# Designing a minibinder for a DRTGG domain

An arginine on one helix of a bacterial DRTGG domain-containing protein stands out at this binding site: a 73-residue minibinder meets its charge with glutamates and lays nonpolar residues along its side chain. Every structure here, and every verdict on whether binding rises, falls or holds, is computed rather than measured.

Target sequence: MLLRDIVPLLDAVVLSGRRWLDIDIGRAFSSDLMSDVLAFSPEGTLLLTGLTNIQVVRTCEISGICAVLFVRGKVPGQQVIELAEQFNLPLLACNYSMFEASGRLFQSGVKGCR

Starting binder: QSPESLFREVIKGKSPEDKKAILNSFLAAMDKGVDEELVAAMLRSMIESGKRPSPEEMQAAFDEVLKKSQANQ

Folding the sequences together gives this model.
Amino acid sequence: MLLRDIVPLLDAVVLSGRRWLDIDIGRAFSSDLMSDVLAFSPEGTLLLTGLTNIQVVRTCEISGICAVLFVRGKVPGQQVIELAEQFNLPLLACNYSMFEASGRLFQSGVKGCR
Amino acid sequence: QSPESLFREVIKGKSPEDKKAILNSFLAAMDKGVDEELVAAMLRSMIESGKRPSPEEMQAAFDEVLKKSQANQ
Repeated sequence: MLLRDIVPLLDAVVLSGRRWLDIDIGRAFSSDLMSDVLAFSPEGTLLLTGLTNIQVVRTCEISGICAVLFVRGKVPGQQVIELAEQFNLPLLACNYSMFEASGRLFQSGVKGCR
Repeated sequence: QSPESLFREVIKGKSPEDKKAILNSFLAAMDKGVDEELVAAMLRSMIESGKRPSPEEMQAAFDEVLKKSQANQ
């Protein structure tokens, strides 16, 4: 599915990176532990996380994460958004919990990371 | 090249456990406001020399770069 399709699926808002909404999302990884993201997420994975600190964006750049969906209505600060823009990393947010957001994406055909 | 892209290259091929430890060292240094050009230079040197530092050696390298960064302020 395309990243833009997440917007109506999860009632998501686009925080930054609107020019990248046509990227294809085939896999997702849901975690609040950045070391697991690095260890287990393939390049091109969508990250779902409840963390909004700068380490998220740095880890995503290192791991080759293609987009971030913040869950539970969490929105990162401006410094985080600015670094994500620097890395061409689109950021989205939704009000669903991590489990519900993950479940809706899985039902839509997005695969997990083993 | 950003410190993040150089870091990705340095940790390529390491075990998941080593990647986790080294990531934590990198993130801690960056949170302390280390000079990113010094981090990039250190990481580039490791890539060019073919060194494969252990997690402990990486922590020591980040500590040294942080000290240099603070001394230049």

That arginine is the target's Arg58, and the binder covers its surroundings mainly with helices 1 and 2. Each design changes binder residues in the incumbent, the best design so far, and is compared with it.

## P16D

Q: Pro16, on helix 2, grazes the target's Ala39. What does aspartate do there?

A: The modelled interface improves, making this the incumbent. Asp16 rests more fully against Ala39, and that closer fit may explain the gain.

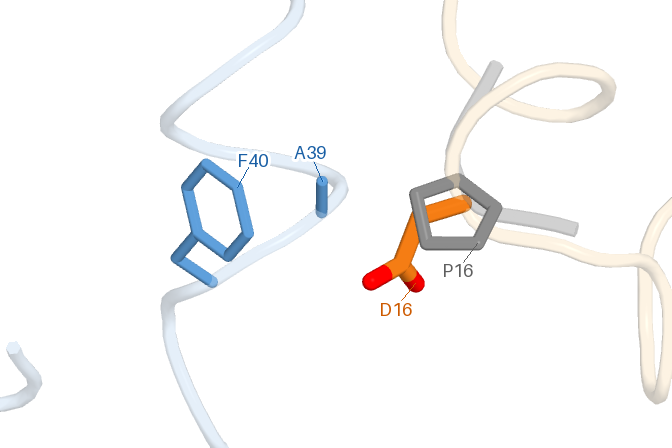
P16D beside target Ala39 and Phe40, with the old side chain gray, the new one orange and target residues blue. These views use one predicted model apiece and draw its polar contacts as dashes; only those that persist from model to model count as bonds in the text.

## D31E

Q: Asp31, on helix 2, lies against the target's Gln55 and hydrogen-bonds to it. What if the acid is longer?

A: The design ties in silico, so Asp31 stays. Glu31 only brushes target Ile54 and Gln55, suggesting the hydrogen bond is dispensable.

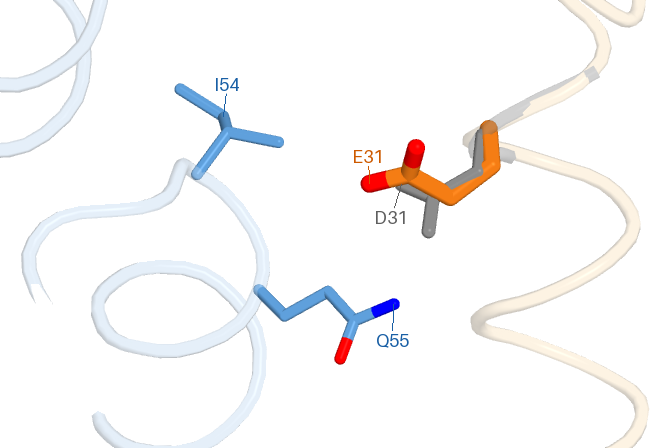
D31E beside target Ile54 and Gln55.

## S2F, K19R and K20V

Q: Loop residue Ser2 skims target Phe87. On helix 2, Lys19 touches target Leu38, while Lys20 meets target Ser35, Ala39 and Phe40 and salt-bridges Asp36. How do phenylalanine, arginine and valine compare?

A: They underperform badly in silico and are dropped. Phe2 contacts target Gln86 and Phe87, and Arg19 hydrogen-bonds to Leu38's backbone, but Val20 reaches only Ser35. The lost salt bridge is a plausible cause, though no change is isolated.

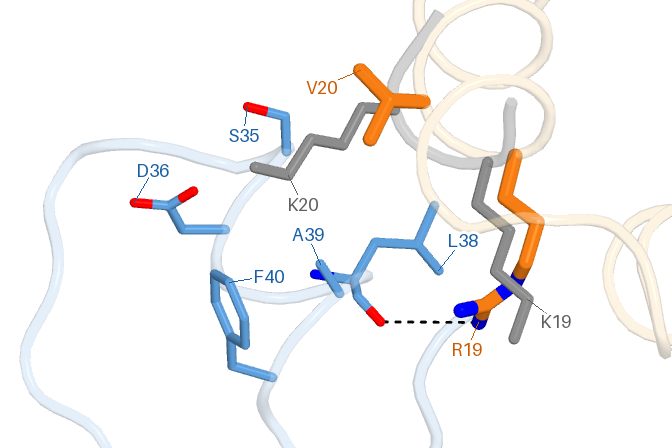
K20V and K19R near target Ser35, Asp36, Leu38, Ala39 and Phe40.

## F7S, F26N and L27F

Q: Phe7 on helix 1 and Phe26 on helix 2 cover target Ile62, while Leu27 lies against target Gln55 and Arg58. What follows from serine, asparagine and phenylalanine?

A: The design falls far behind the incumbent in silico and is discarded. It cannot be placed reliably on the target, perhaps because the nonpolar cover for Ile62 is gone, though Phe27 may contribute.

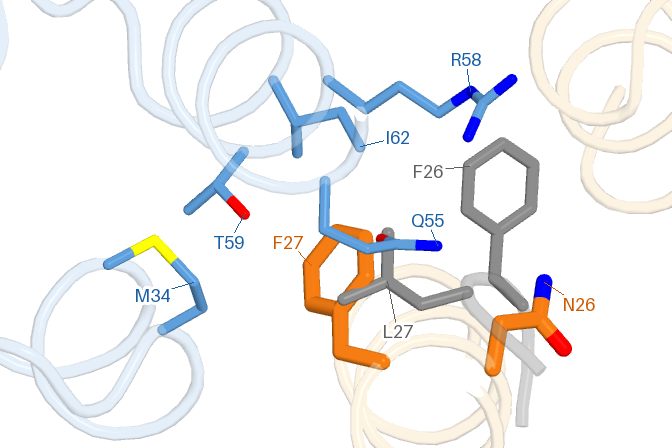
L27F and F26N near target Gln55, Arg58 and Ile62.

## L23F, L27F and D31N

Q: Along helix 2, Leu23 touches target Met34, Ser35 and Leu38, Leu27 meets target Gln55 and Arg58, and Asp31 hydrogen-bonds to Gln55. What about two phenylalanines and an asparagine?

A: The modelled interface deteriorates sharply, and the incumbent stands. Phe23 additionally reaches target Thr59 and Phe27 reaches target Ile62, while Asn31 loses steady contact. The rings may be too bulky, but the contacts alone do not explain the drop.

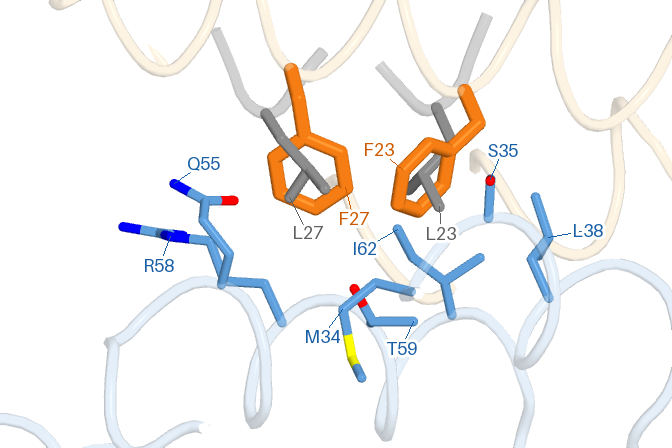
L23F and L27F among target Met34, Leu38, Gln55, Arg58, Thr59 and Ile62.

## F7M, K20R and S25Q

Q: Phe7 touches target Ile62, Lys20 salt-bridges target Asp36, and Ser25 on helix 2 has no lasting target contact. How do methionine, arginine and glutamine fare?

A: Together they outperform the incumbent in silico and are carried forward. Met7 still touches Ile62, and Gln25 stays free. Arg20 keeps the salt bridge and hydrogen-bonds to target Ser35, while the binder's Arg8 gains a bridge to target Glu61. Arginine's broad charged tip may suit Ser35 and Asp36, but the credit belongs to the set.

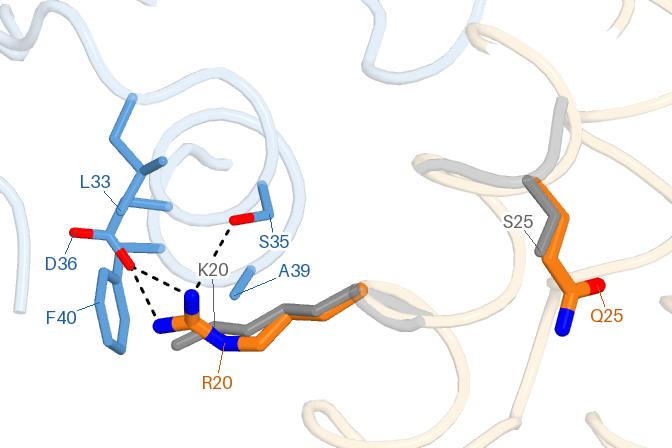
K20R and S25Q with target Ser35, Asp36, Ala39 and Phe40.

## F62L

Q: The binder's Phe62, on helix 4, makes no stable contact with the target. Does leucine matter?

A: The modelled interface holds level, and Phe62 stays. Leu62 is equally uninvolved, which probably explains the tie.

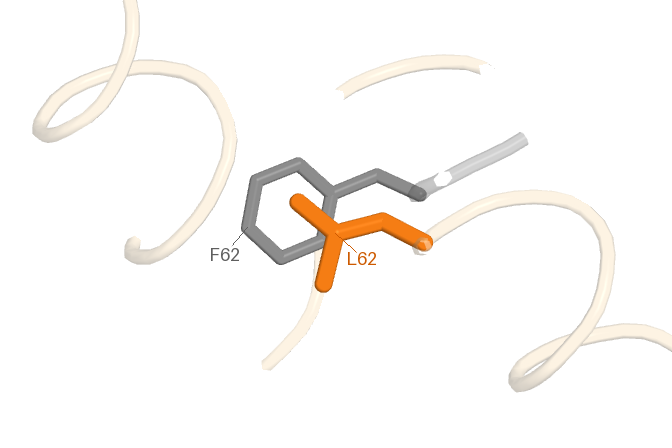
F62L, with no target residue close enough to draw.

## A41S

Q: Ala41, on helix 3, also lacks a steady target partner. What does serine bring?

A: Little changes in silico, so the incumbent remains. Ser41 finds no partner either, and the binder's Arg8 trades target Glu61 for Glu43 at no apparent cost.

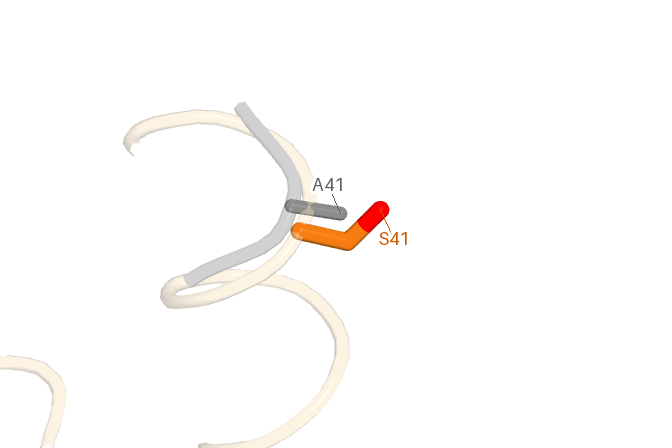
A41S, with no target residue in drawing range.

## D16W

Q: In the incumbent, Asp16 touches target Ala39 and salt-bridges target Arg114. What happens with tryptophan?

A: The design underperforms by a wide margin in silico and is rejected. Trp16 still touches Ala39, but the Arg114 bridge disappears, as does the binder's Arg20 bridge to target Asp36. Bulk seems a poor substitute for this charge pairing.

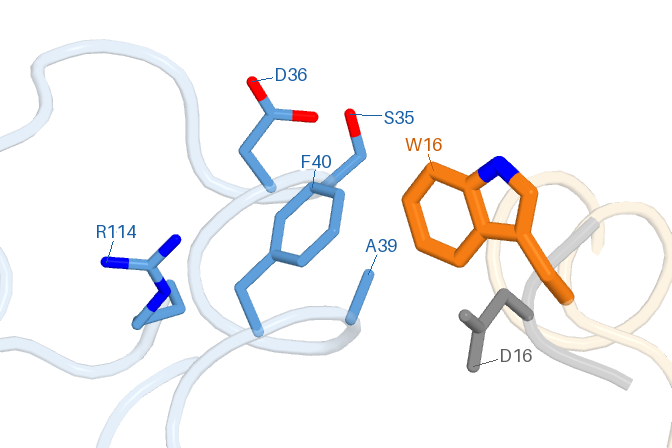
D16W near target Asp36, Ala39, Phe40 and Arg114.

## L23I, N24G and L27V

Q: Leu23 contacts target Met34, Ser35 and Leu38, Asn24 grazes Ser35, and Leu27 contacts target Gln55 and Arg58. How does helix 2 take isoleucine, glycine and valine?

A: The modelled interface deteriorates severely, and none is kept. No dependable pose emerges. Glycine and beta-branched residues are less suited to helices than leucine, so together they may unsettle helix 2.

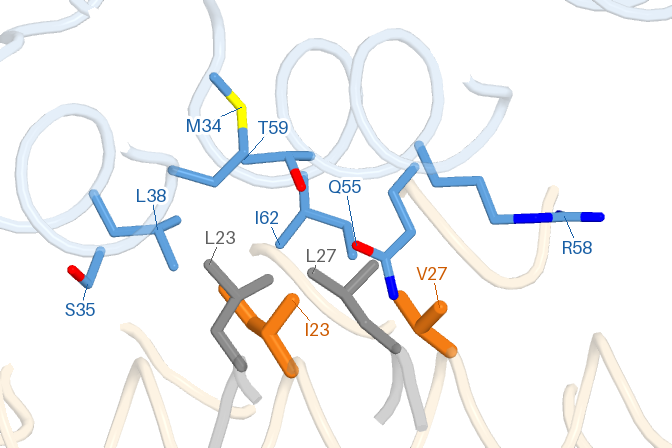
L23I and L27V near target Met34, Ser35, Leu38, Gln55 and Arg58.

## K14Y

Q: Lys14 sits in a loop without lasting target contact. What does tyrosine do?

A: It draws with the incumbent in silico and is not adopted. Tyr14 engages nothing on the target. The binder's Arg8 shifts to target Glu43, giving up backbone hydrogen bonds that therefore seem replaceable.

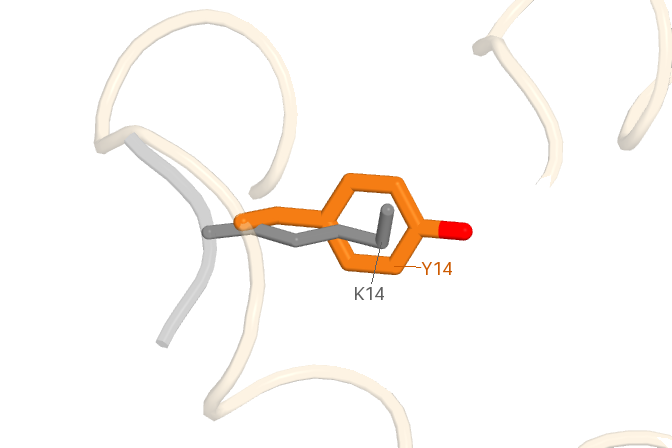
K14Y, with no target residue near enough to show.

## R20H

Q: Arg20 hydrogen-bonds to target Ser35 and salt-bridges target Asp36. How does histidine compare?

A: It underperforms in silico, so Arg20 stays. His20 hydrogen-bonds to Ser35's backbone and touches target Ala39 but forms no salt bridge, probably because it is shorter and mostly neutral.

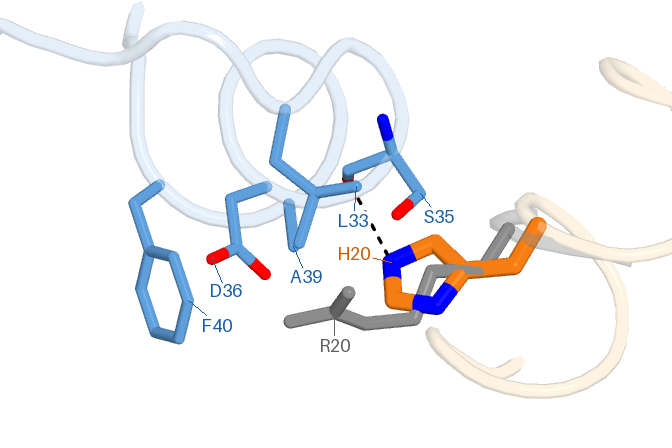
R20H beside target Ser35, Asp36 and Ala39.

## E4W, R20E and L27T

Q: Glu4, on helix 1, salt-bridges target Arg58 and touches target Glu61, Ile62 and Phe87. Arg20 pairs with target Asp36, and Leu27 meets target Gln55 and Arg58. What do tryptophan, glutamate and threonine yield?

A: This design underperforms heavily in silico and is set aside. Its placement is too uncertain to give contacts. Glu20 may repel Asp36, and Trp4 cannot balance Arg58's charge, but these effects cannot be separated from that of Thr27.

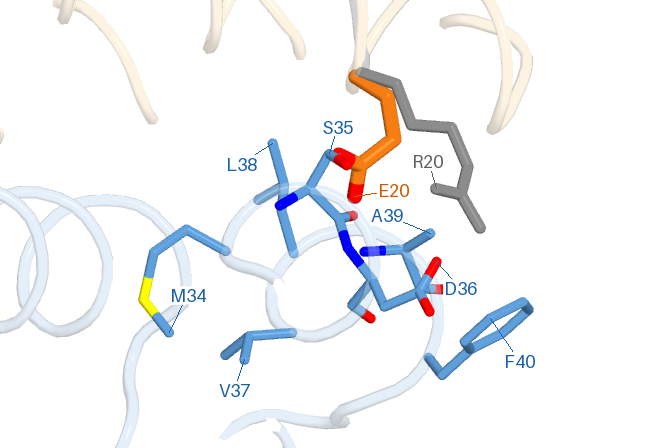
R20E, laid onto the earlier design's pose, near target Ser35, Asp36 and Ala39.

## R8K

Q: Arg8, on helix 1, salt-bridges target Glu61 and hydrogen-bonds to the target backbone at Glu61 and Ile62. What if it becomes lysine?

A: The modelled interface is about as good, and Arg8 remains. Lys8 touches Ile62 and pairs with target Glu43, suggesting that either nearby acid can serve.

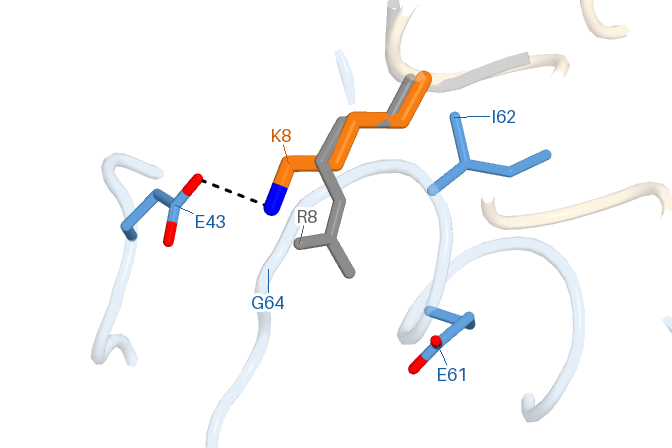
R8K near target Glu43, Glu61, Ile62 and Gly64.

## E36D

Q: The binder's Glu36, on helix 3, salt-bridges target Arg58. What does shortening it do?

A: The design matches the incumbent in silico without replacing it. The aspartate makes no steady target contact, so this bridge appears to add little.

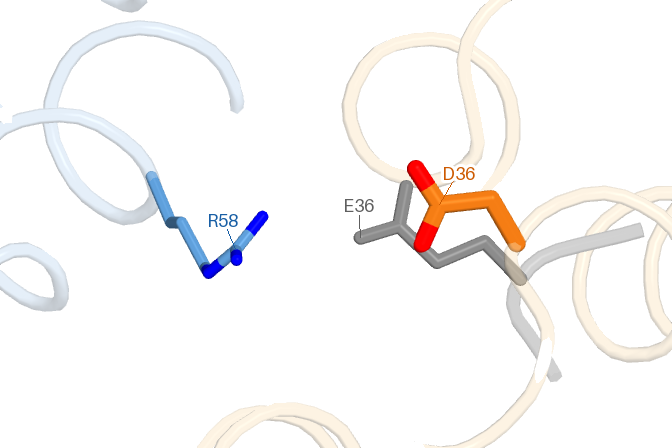
E36D beside target Arg58.

## D16F

Q: Asp16 lies against target Ala39 and pairs with target Arg114. How does phenylalanine fare?

A: The modelled interface deteriorates greatly, so Asp16 stays. Phe16 keeps Ala39 but loses Arg114, and the binder's Lys19 leaves target Leu38. As with tryptophan, both added bulk and lost charge may be responsible.

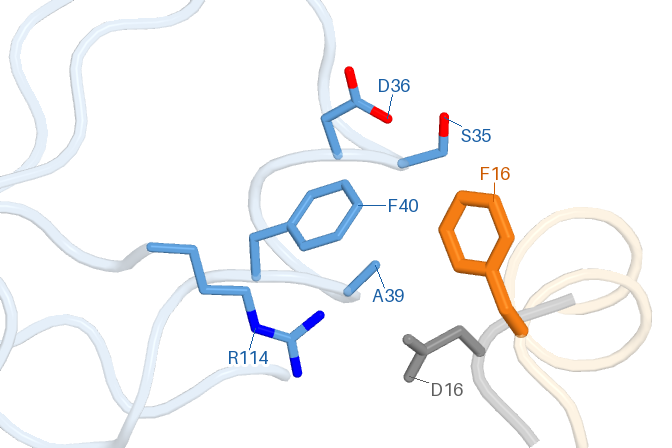
D16F near target Asp36, Ala39, Phe40 and Arg114.

## K12R, R20K and I22M

Q: Lys12 in a loop and Ile22 on helix 2 lack steady target contacts, while Arg20 engages target Ser35 and Asp36. What about arginine, lysine and methionine?

A: The result is roughly even in silico, leaving the incumbent in place. Arg12 salt-bridges target Glu43, Met22 stays free, and Lys20 preserves the Asp36 bridge. Lysine seems workable at position 20, although the other changes could mask a cost.

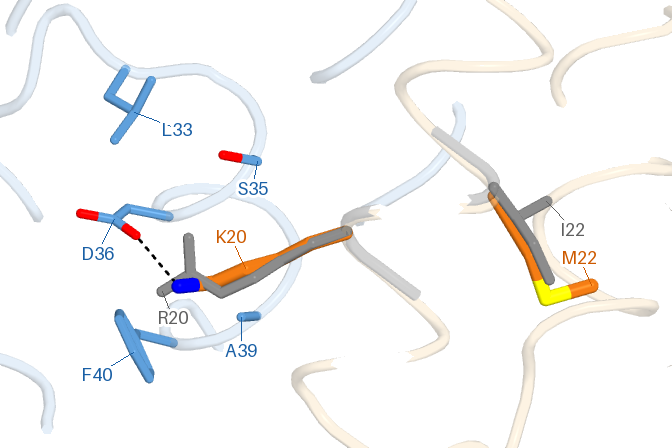
R20K and I22M with target Ser35, Asp36, Ala39 and Phe40.

## P16D, F7M, K20R and S25Q together

The best design overall carries these changes and outperforms the starting binder in silico, with a confidently predicted interface.

Final binder: QSPESLMREVIKGKSDEDKRAILNQFLAAMDKGVDEELVAAMLRSMIESGKRPSPEEMQAAFDEVLKKSQANQ

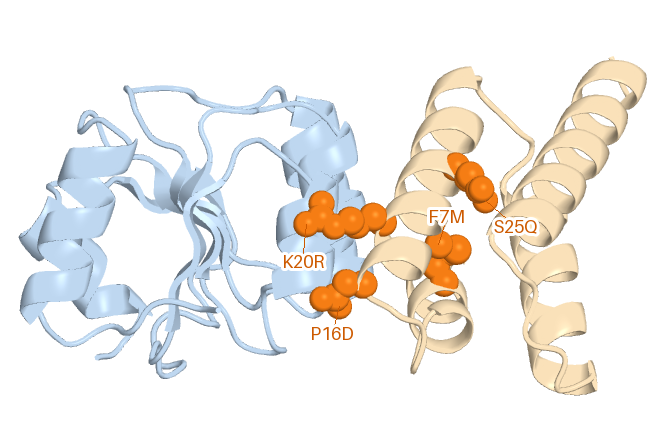
The final complex, with the target pale blue, the binder pale orange and side chains that differ from the start as orange spheres.

## What this target wants

The predictions favor complementary charges on helix 2: a small acid at binder position 16, facing target Ala39 and Arg114, and a long positive side chain at 20, facing target Ser35 and Asp36. Large aromatics at 16 fare poorly, as does every design lacking arginine or lysine at 20.

They also favor keeping the binder's Leu23 and Leu27, nonpolar residues at 7 and 26 over target Ile62, and Glu4 against target Arg58, though this evidence comes from combined changes. Binder position 8 accepts arginine or lysine, positions 31 and 36 accept either acid, and single changes away from the interface offer no predicted gain. Combinations to avoid are those that make the cover over Ile62 polar or replace the central leucines with aromatic or beta-branched side chains.